# Substitutions in a minibinder against a bacterial esterase

The target is a bacterial esterase: MKITNHTNYIRFMEEARSDYLEQINWPYDKLEEAGVISPVVAVSCKYKKTTSYPDLIKIITSVSKVSRAKLTLSYTMTVAEELVCTAESSHCFLDDNGKIVDIKTKMPKFYQTLQQLKKEA

The starting minibinder is: QNLRLLRVDPDPRETWQVMPGARLVFRERVDPDSDEGEFSLAWEFDGEPTLEQIRAATAVHNSL

The predicted pose of the binder on its target:
């Protein structure tokens, strides 16, 4: 499968997203306590080179788009201060029944936090 | 960061049927003159996804 050449960048986005949500005090566990899951529905990457497994990768994560049902994060990844990838990931929000959740209504403080982070980005 | 113009040709896409009504779509463009490129990986659902479809999609993504 051709995507195995890119699995490192996908995994880096997954790790950065989990860390970012923890940093803003909205880890996945807290979303799950509210009855919300947030699966990934799309990723994209513009890479400068295929990377294998660097000793250290610096990832700057920011909120690119926020809507009632979707969050898009962007990522800038550097290795030894050299840019290796710019990327995005998109995530939806679902309830326990698998239905799309309006996070402005269901989790207003989370939605407000994301909107403020988007403005500050 | 320098802006590069990639040749805009129809890219081959790979589609994997995960289950009825849910598939994973991969697209890639590679700059023939460098190690640079871009890719995207996105889920397509025929309608509003069911919980089973979402769980399967999440599991496939996590296994990558």
């Amino acid at each position: 499968m051709k995507i195995t050449n890119h699995t490192n960048y996908i995994r880096f986005m997954e790790e950065a997203r989990s860390d970012y949500l923890e940093q803003i005090n909205w880890p996945y566990d807290k979303l799950e306590e509210a009855g919300v899951i947030s699966p990934v529905v799309a990723v994209s990457c513009k890479y400068k080179k295929t990377t294998s497994y660097p000793d250290l990768i610096k990832i700057i994560t920011s909120v690119s788009k926020v809507s009632r049902a979707k969050l898009t994060l962007s990522y800038t990844m550097t290795v030894a201060e050299e840019l290796v990838c710019t990327a995005e990931s998109s995530h939806c929000f679902l309830d326990d029944n698998g239905k799309i959740v309006d996070i402005k209504t269901k989790m207003p403080k989370f939605y407000q936090t994301l909107q403020q982070l988007k403005k500050e980005a | 960061q320098n802006l590069r113009l990639l040749r805009v040709d129809p890219d081959p896409r790979e589609t994997w049927q995960v289950m009825p009504g849910a598939r994973l779509v991969f697209r890639e463009r590679v700059d023939p003159d460098s190690d640079e490129g871009e890719f995207s990986l996105a889920w397509e659902f025929d309608g509003e996804p069911t919980l089973e479809q979402i769980r399967a999609a999440t599991a496939v993504h996590n296994s990558l």

Every structure and binding outcome here comes from computation rather than experiment.

1. Q: What happens when the binder takes E to L at loop position 36, with G to R at position 37 and L to F at position 41 in strand 4?
A: The variant is predicted to bind more weakly than the starting design, which remains the parent. In the parent, binder E36 forms a salt bridge with target K48, G37 pairs its backbone with target Y47, and L41 lies against target I3 and V43. The variant cannot be placed reliably on the target, so its contacts are unknown and no single substitution can be blamed.

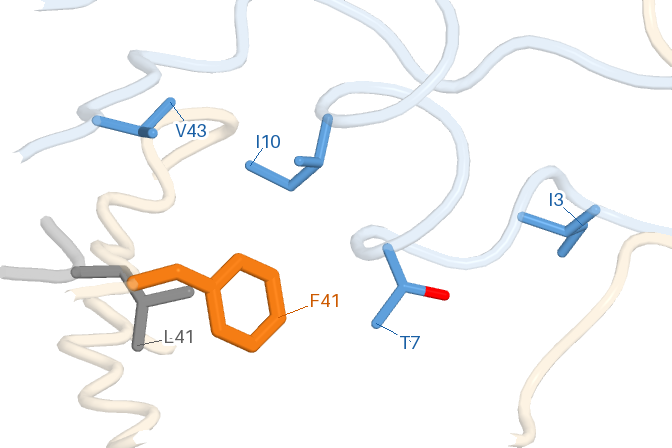
L to F at position 41, with the old side chain gray, the new one orange, and target I3, T7, I10 and V43 blue. Only one of the repeated predictions is pictured each time, with dashes for its possible hydrogen bonds; the discussion ignores those that don't recur across predictions.

2. Q: How does F to D at position 39, in strand 4, affect the binder?
A: Weaker binding is predicted. Binder F39 rests against target H6, I10, C45 and Y47, and its backbone pairs with that of C45. No dependable bound arrangement emerges for the variant, but a short, charged aspartate is probably a poor replacement for a ring in this largely nonpolar patch.

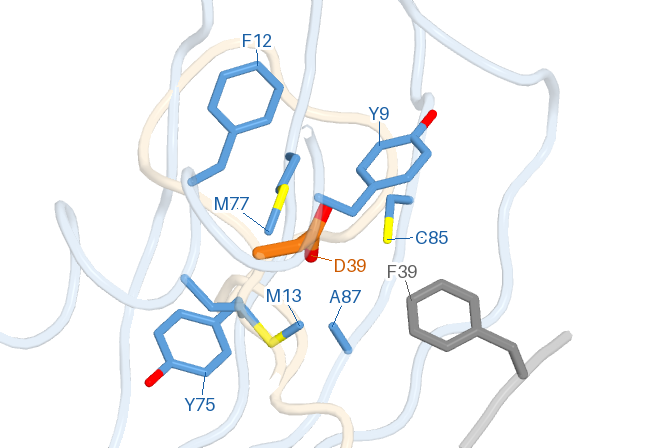
F to D at position 39, overlaid on the parent's pose, with target residues including Y9, F12, M13 and Y75.

3. Q: What follows from W to F at position 43 in strand 4, plus I to V at position 54 and H to F at position 61 in the helix?
A: This variant is predicted to bind more tightly and becomes the parent. Binder F43 keeps the backbone pairing and packing with target V41 and adds V40, while binder V54 still meets target P39 and L94. Position 61 trades a hydrogen bond to target E14 for contact with target I10 and V43, retaining V40. Broader hydrophobic contact may explain the gain, though the credit belongs to the substitutions as a group.

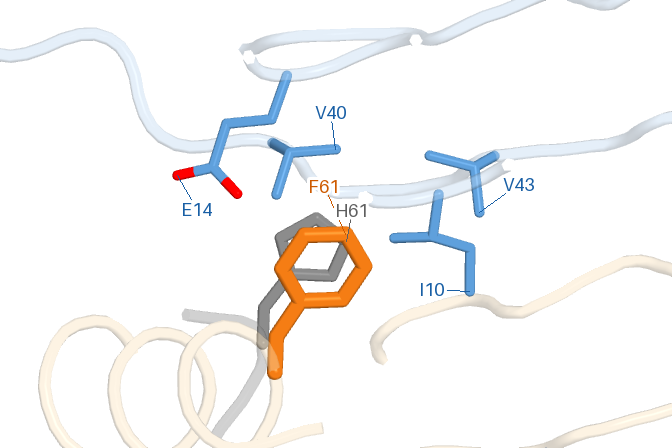
H to F at position 61, with target I10, E14, V40 and V43.

4. Q: What is the effect of D to F at loop position 35, F to Y at strand position 39 and F to W at helix position 61?
A: Predicted binding weakens. Binder Y39 gains a hydrogen bond to the backbone of target H6 but gives up packing against target I3, Y9 and I10. Binder W61 reaches the same residues as before, and position 35 only grazes the target either way. Binder F43 and V54 also lose target V40 and P39, respectively. The added hydroxyl may unsettle the ring at 39, but its effect is not isolated.

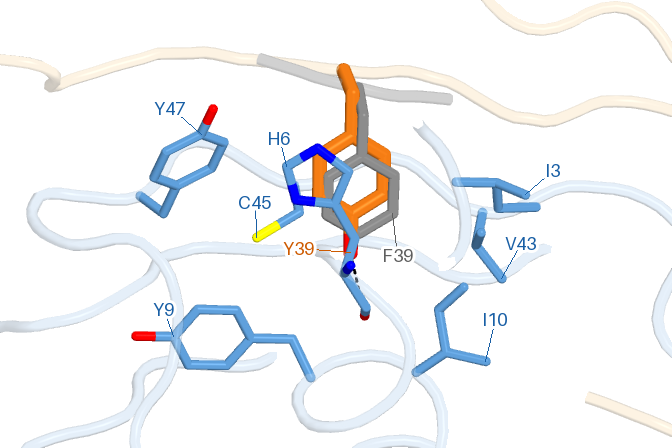
F to Y at position 39, with target residues including H6, Y9, I10 and Y47.

5. Q: How does the binder fare with F to M at position 26 in strand 3 and N to H at position 62 in the helix?
A: It is predicted to bind more weakly. Binder F26 covers target K2, I3 and H6, whereas M26 makes no lasting contact, and binder W16 loses target M1. Binder H62 turns a glancing contact with target E14 into packing and a hydrogen bond. That gain apparently fails to offset the loss of a flat ring against the target's N-terminal segment.

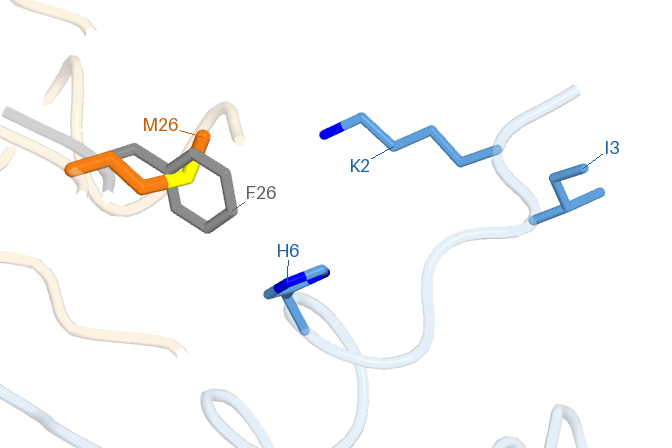
F to M at position 26, with target K2, I3 and H6.

6. Q: What does L to K at position 41, in strand 4, do?
A: The variant is predicted to bind far more weakly. Binder L41 touches target I3 and pairs its backbone with target V43. With lysine, the binder's placement is too uncertain to read contacts from. A likely reason for the drop is the cost of burying a charge among hydrophobic side chains.

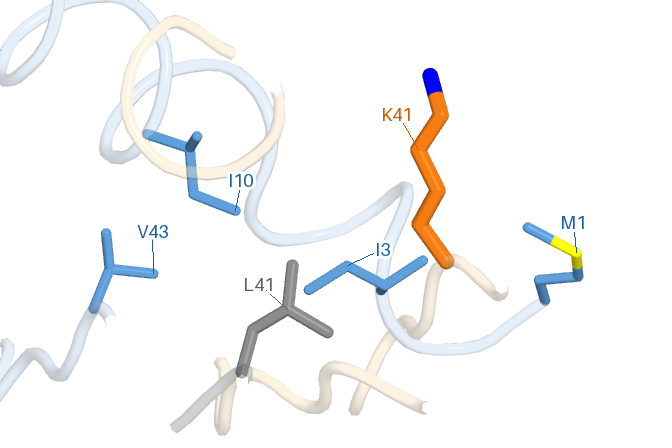
L to K at position 41, overlaid on the parent's pose, with target M1, I3, I10 and V43.

7. Q: What comes of A to L at position 22 in strand 3 and A to S at position 42 in strand 4?
A: Tighter binding is predicted, and both substitutions are carried forward. Binder S42 sits against target A42, which the alanine only brushed, while position 22 has no persistent contact before or after. Elsewhere, binder L24 gains target I3, but binder F43 and L51 lose target V40 and N97, respectively. These mixed changes do not clearly explain the improvement.

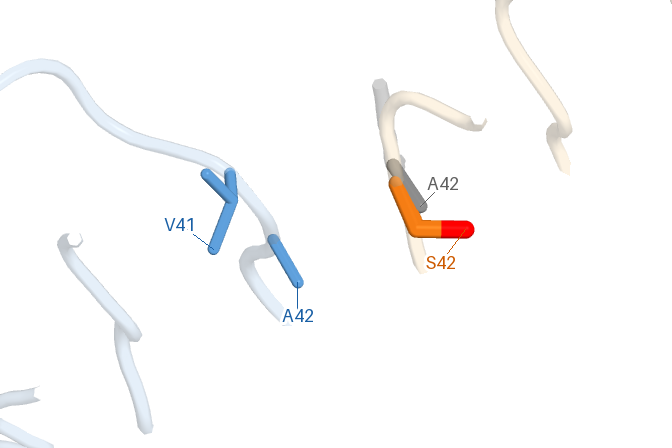
A to S at position 42, with target V41 and A42.

8. Q: How does F to I at position 61, in the helix, compare with the parent?
A: It is predicted to bind more weakly. In the current parent, binder F61 spans target I10, E14, V40 and V43, while isoleucine reaches only V40. Reduced coverage need not be the whole cause, since isoleucine branches close to the backbone and may fit this helical site awkwardly.

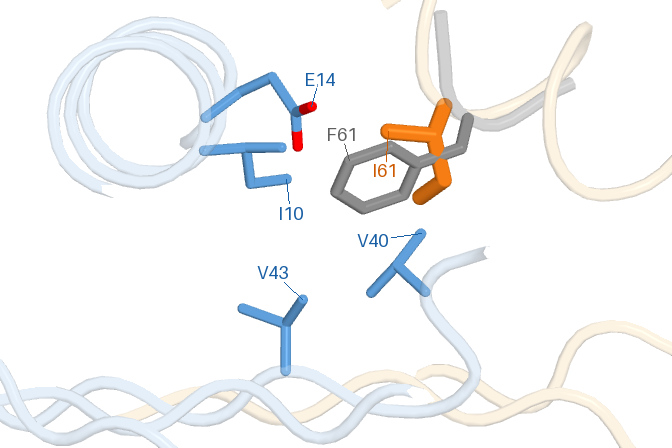
F to I at position 61, with target I10, E14, V40 and V43.

9. Q: What about F to S at position 61?
A: The prediction is weaker binding. Serine merely skims target E14 and V40 and loses target I10 and V43, although a salt bridge appears between binder E48 and target K99. Small, polar serine offers little nonpolar surface and tends to support helices poorly, and either could matter here.

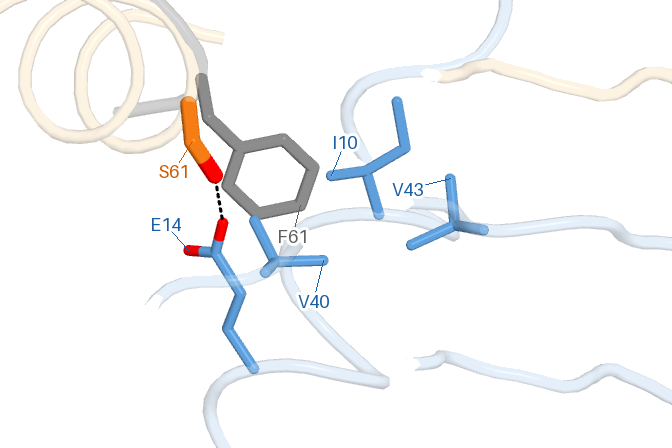
F to S at position 61, with target I10, E14, V40 and V43.

10. Q: What results from D to E at loop position 35 with F to L at strand position 39?
A: This pair is predicted to bind more weakly. Binder L39 keeps target I10, C45 and Y47 but misses H6 and Y9, and position 35 loosens its contact with target K49. Binder F26 also loses target K2 and H6. Hydrophobicity alone may be insufficient at 39, where a ring can meet the target's aromatic side chains, though the loop substitution could contribute.

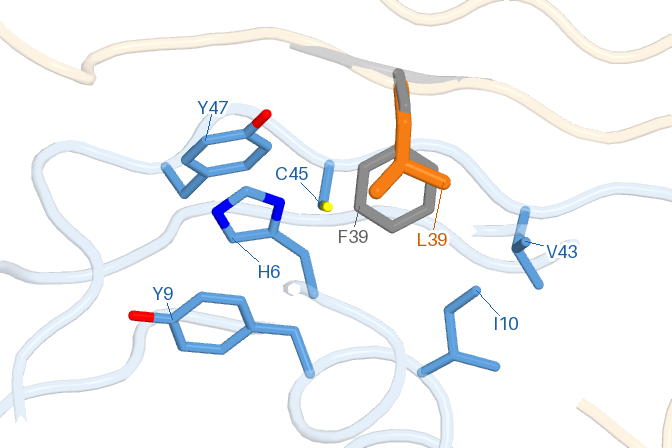
F to L at position 39, with target H6, Y9, I10, V43, C45 and Y47.

11. Q: What happens with P to G at position 12, in strand 2?
A: The variant is predicted to bind more tightly and becomes the parent. Neither residue stays in contact with the target. Elsewhere, binder E48 gains a salt bridge with target K99, and binder L24 loses target I3. Removing proline's backbone constraint might let the strand settle differently, but the contacts offer no direct explanation.

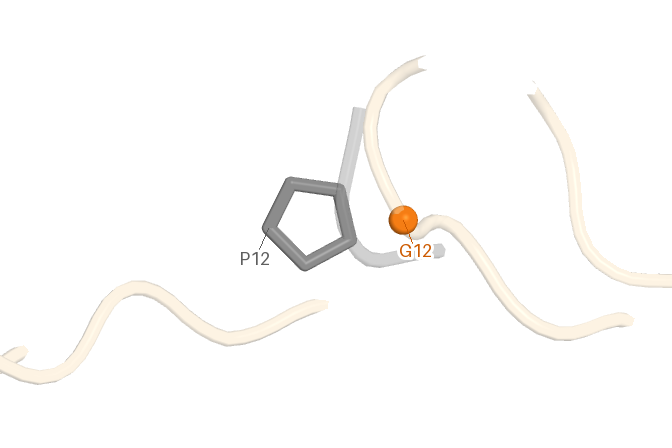
P to G at position 12, with no target residue near enough to draw.

12. Q: How do E to Q at position 28 and V to L at position 30, both in strand 3, affect the design?
A: Together they weaken predicted binding. The hydrogen bond from binder E28 to target H6 gives way to bonds from Q28 to target T4, while position 30 remains marginal. Binder F26 loses target H6, F39 loses target Y9, and F61 loses a backbone hydrogen bond to target R11. New contacts with target M1 and G98 seem not to compensate for the looser hold on the target's helix.

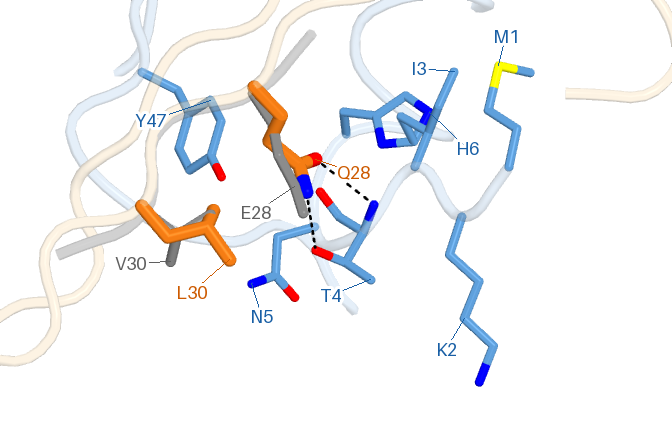
E to Q at position 28 and V to L at position 30, with target residues including T4, H6 and Y47.

13. Q: What follows from G to M at position 37 and L to W at position 41 in strand 4, plus L to S at position 64 at the binder's end?
A: Far weaker binding is predicted. Both strand positions keep their backbone pairing, and binder M37 adds packing against target Y47. Binder S64 still touches target I3 and adds a backbone hydrogen bond to target T7. Binder W41, however, leaves target I3 and I10 for V40, while keeping V43. Tryptophan may be too bulky for leucine's place, but the three substitutions cannot be separated.

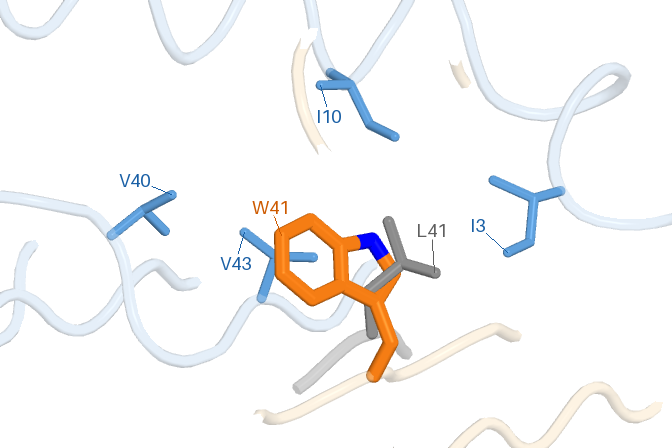
L to W at position 41, with target I3, I10, V40 and V43.

14. Q: What is the effect of three loop substitutions, E to I at position 36, E to K at position 48 and L to A at position 64?
A: The variant is predicted to bind much more weakly. Binder I36 still lies against target K48, but binder position 48 loses its salt bridge with target K99. Binder A64 loses target I3 and only brushes T7, and the backbone hydrogen bonds from binder F61 and N62 to target R11 disappear. Making the binder more positive plausibly suits this lysine-rich surface poorly, and the shorter final side chain may add to the loss.

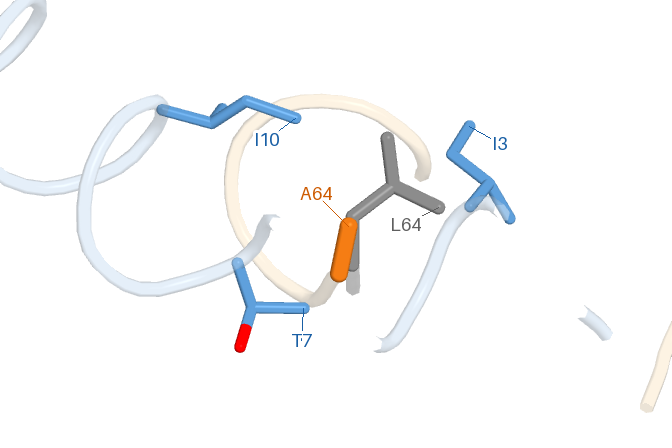
L to A at position 64, with target I3, T7 and I10.

15. Q: How does the binder fare with E to D at loop position 36 and F to N at strand position 39?
A: Its predicted binding is far weaker. Binder D36 forms a salt bridge with target K48, where E36 simply packed. Binder N39 hydrogen-bonds to target H6 and keeps its backbone pairing, but no longer packs against target Y9, I10, C45 or Y47. The new polar contacts apparently cannot replace the ring's packing, although the effect of position 39 is not isolated.

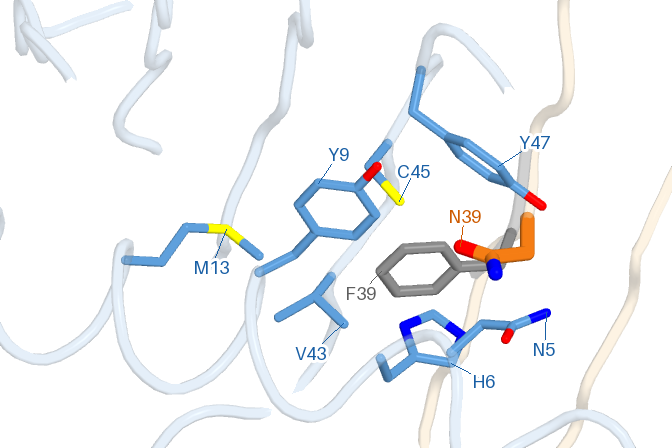
F to N at position 39, with target residues including H6, Y9, C45 and Y47.

16. Q: What comes of F to L at strand position 39 combined with L to Y at terminal position 64?
A: The combination is predicted to bind more weakly. Binder L39 retains target I10 and C45 but loses H6, Y9 and Y47, while position 64 moves from target I3 to T7 and I10. As in variant 10, binder F26 loses target K2 and H6. The repeated pattern suggests that F39 also helps to seat F26.

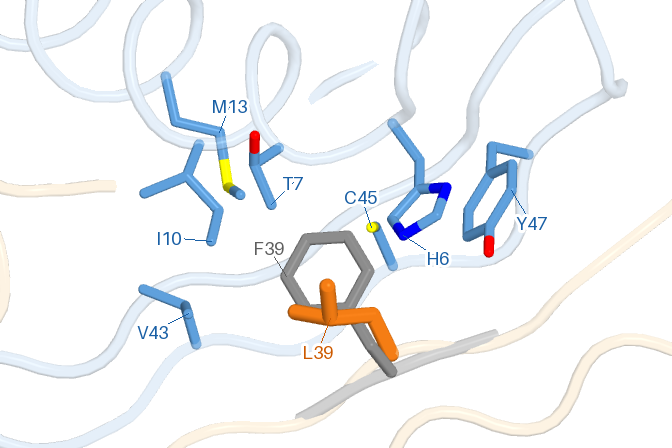
F to L at position 39, with target residues including H6, I10, C45 and Y47.

17. Q: What does F to M at position 61, in the helix, do?
A: Predicted binding is about the same, and the parent is kept. Binder M61 holds on to target V40 but loses I10, E14 and V43, and binder positions 61 and 62 lose their backbone hydrogen bonds to target R11. The contacts do not explain this tolerance, because isoleucine also reached only V40. Methionine's flexible, helix-friendly side chain may make the difference.

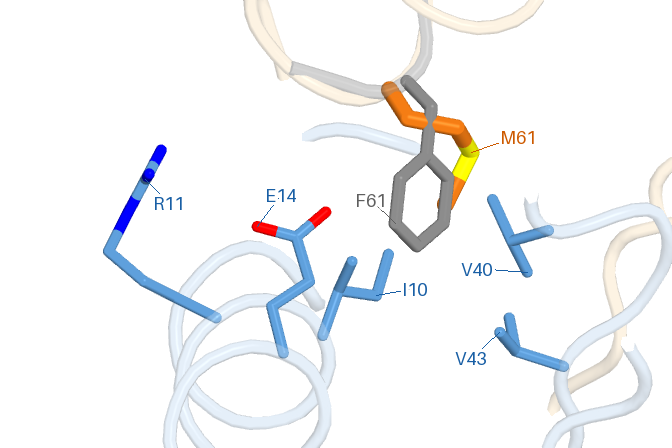
F to M at position 61, with target I10, R11, E14, V40 and V43.

The best design overall is variant 11: QNLRLLRVDPDGRETWQVMPGLRLVFRERVDPDSDEGEFSLSFEFDGEPTLEQVRAATAVFNSL

It carries P to G at position 12, A to L at position 22, A to S at position 42, W to F at position 43, I to V at position 54 and H to F at position 61. It is predicted to bind far more tightly than the starting design, and its interface is modelled with confidence.

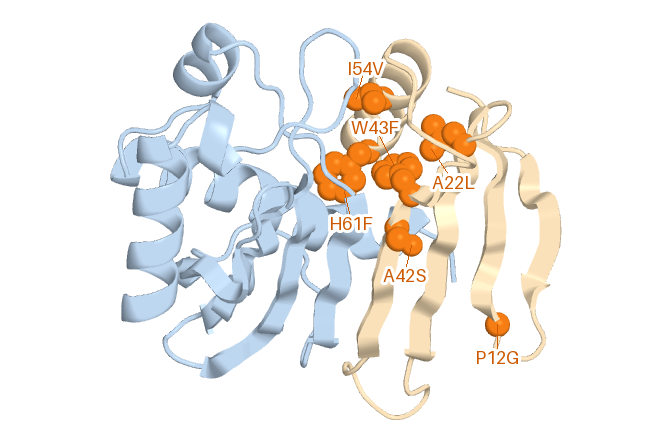
The whole final complex, with the target pale blue, the binder pale orange and side chains that differ from the start as orange spheres.

The predictions favor a binder whose strand 4 pairs with the target's backbone, joining binder positions 37, 39, 41 and 43 to target Y47, C45, V43 and V41. On that strand they favor phenylalanine at 39, against target H6, Y9, I10, C45 and Y47, and leucine at 41, against target I3, I10 and V43. Aspartate at 39 or lysine at 41 is enough to weaken predicted binding. Tyrosine, leucine or asparagine at 39 and aromatic residues at 41 also look unfavorable, though each appears only alongside other substitutions.

At binder position 61, over target V40, the predictions favor phenylalanine or methionine above isoleucine or serine. The preferred design also places F43 on target V41 and V54 on target P39 and L94. Around the edge, where the evidence comes from combined substitutions, the predictions favor a ring at 26, glutamate at 28 for target H6, leucine at 64 for target I3, and acidic residues at 36 and 48 facing target K48 and K99. They generally disfavor giving up central nonpolar packing in exchange for an extra hydrogen bond.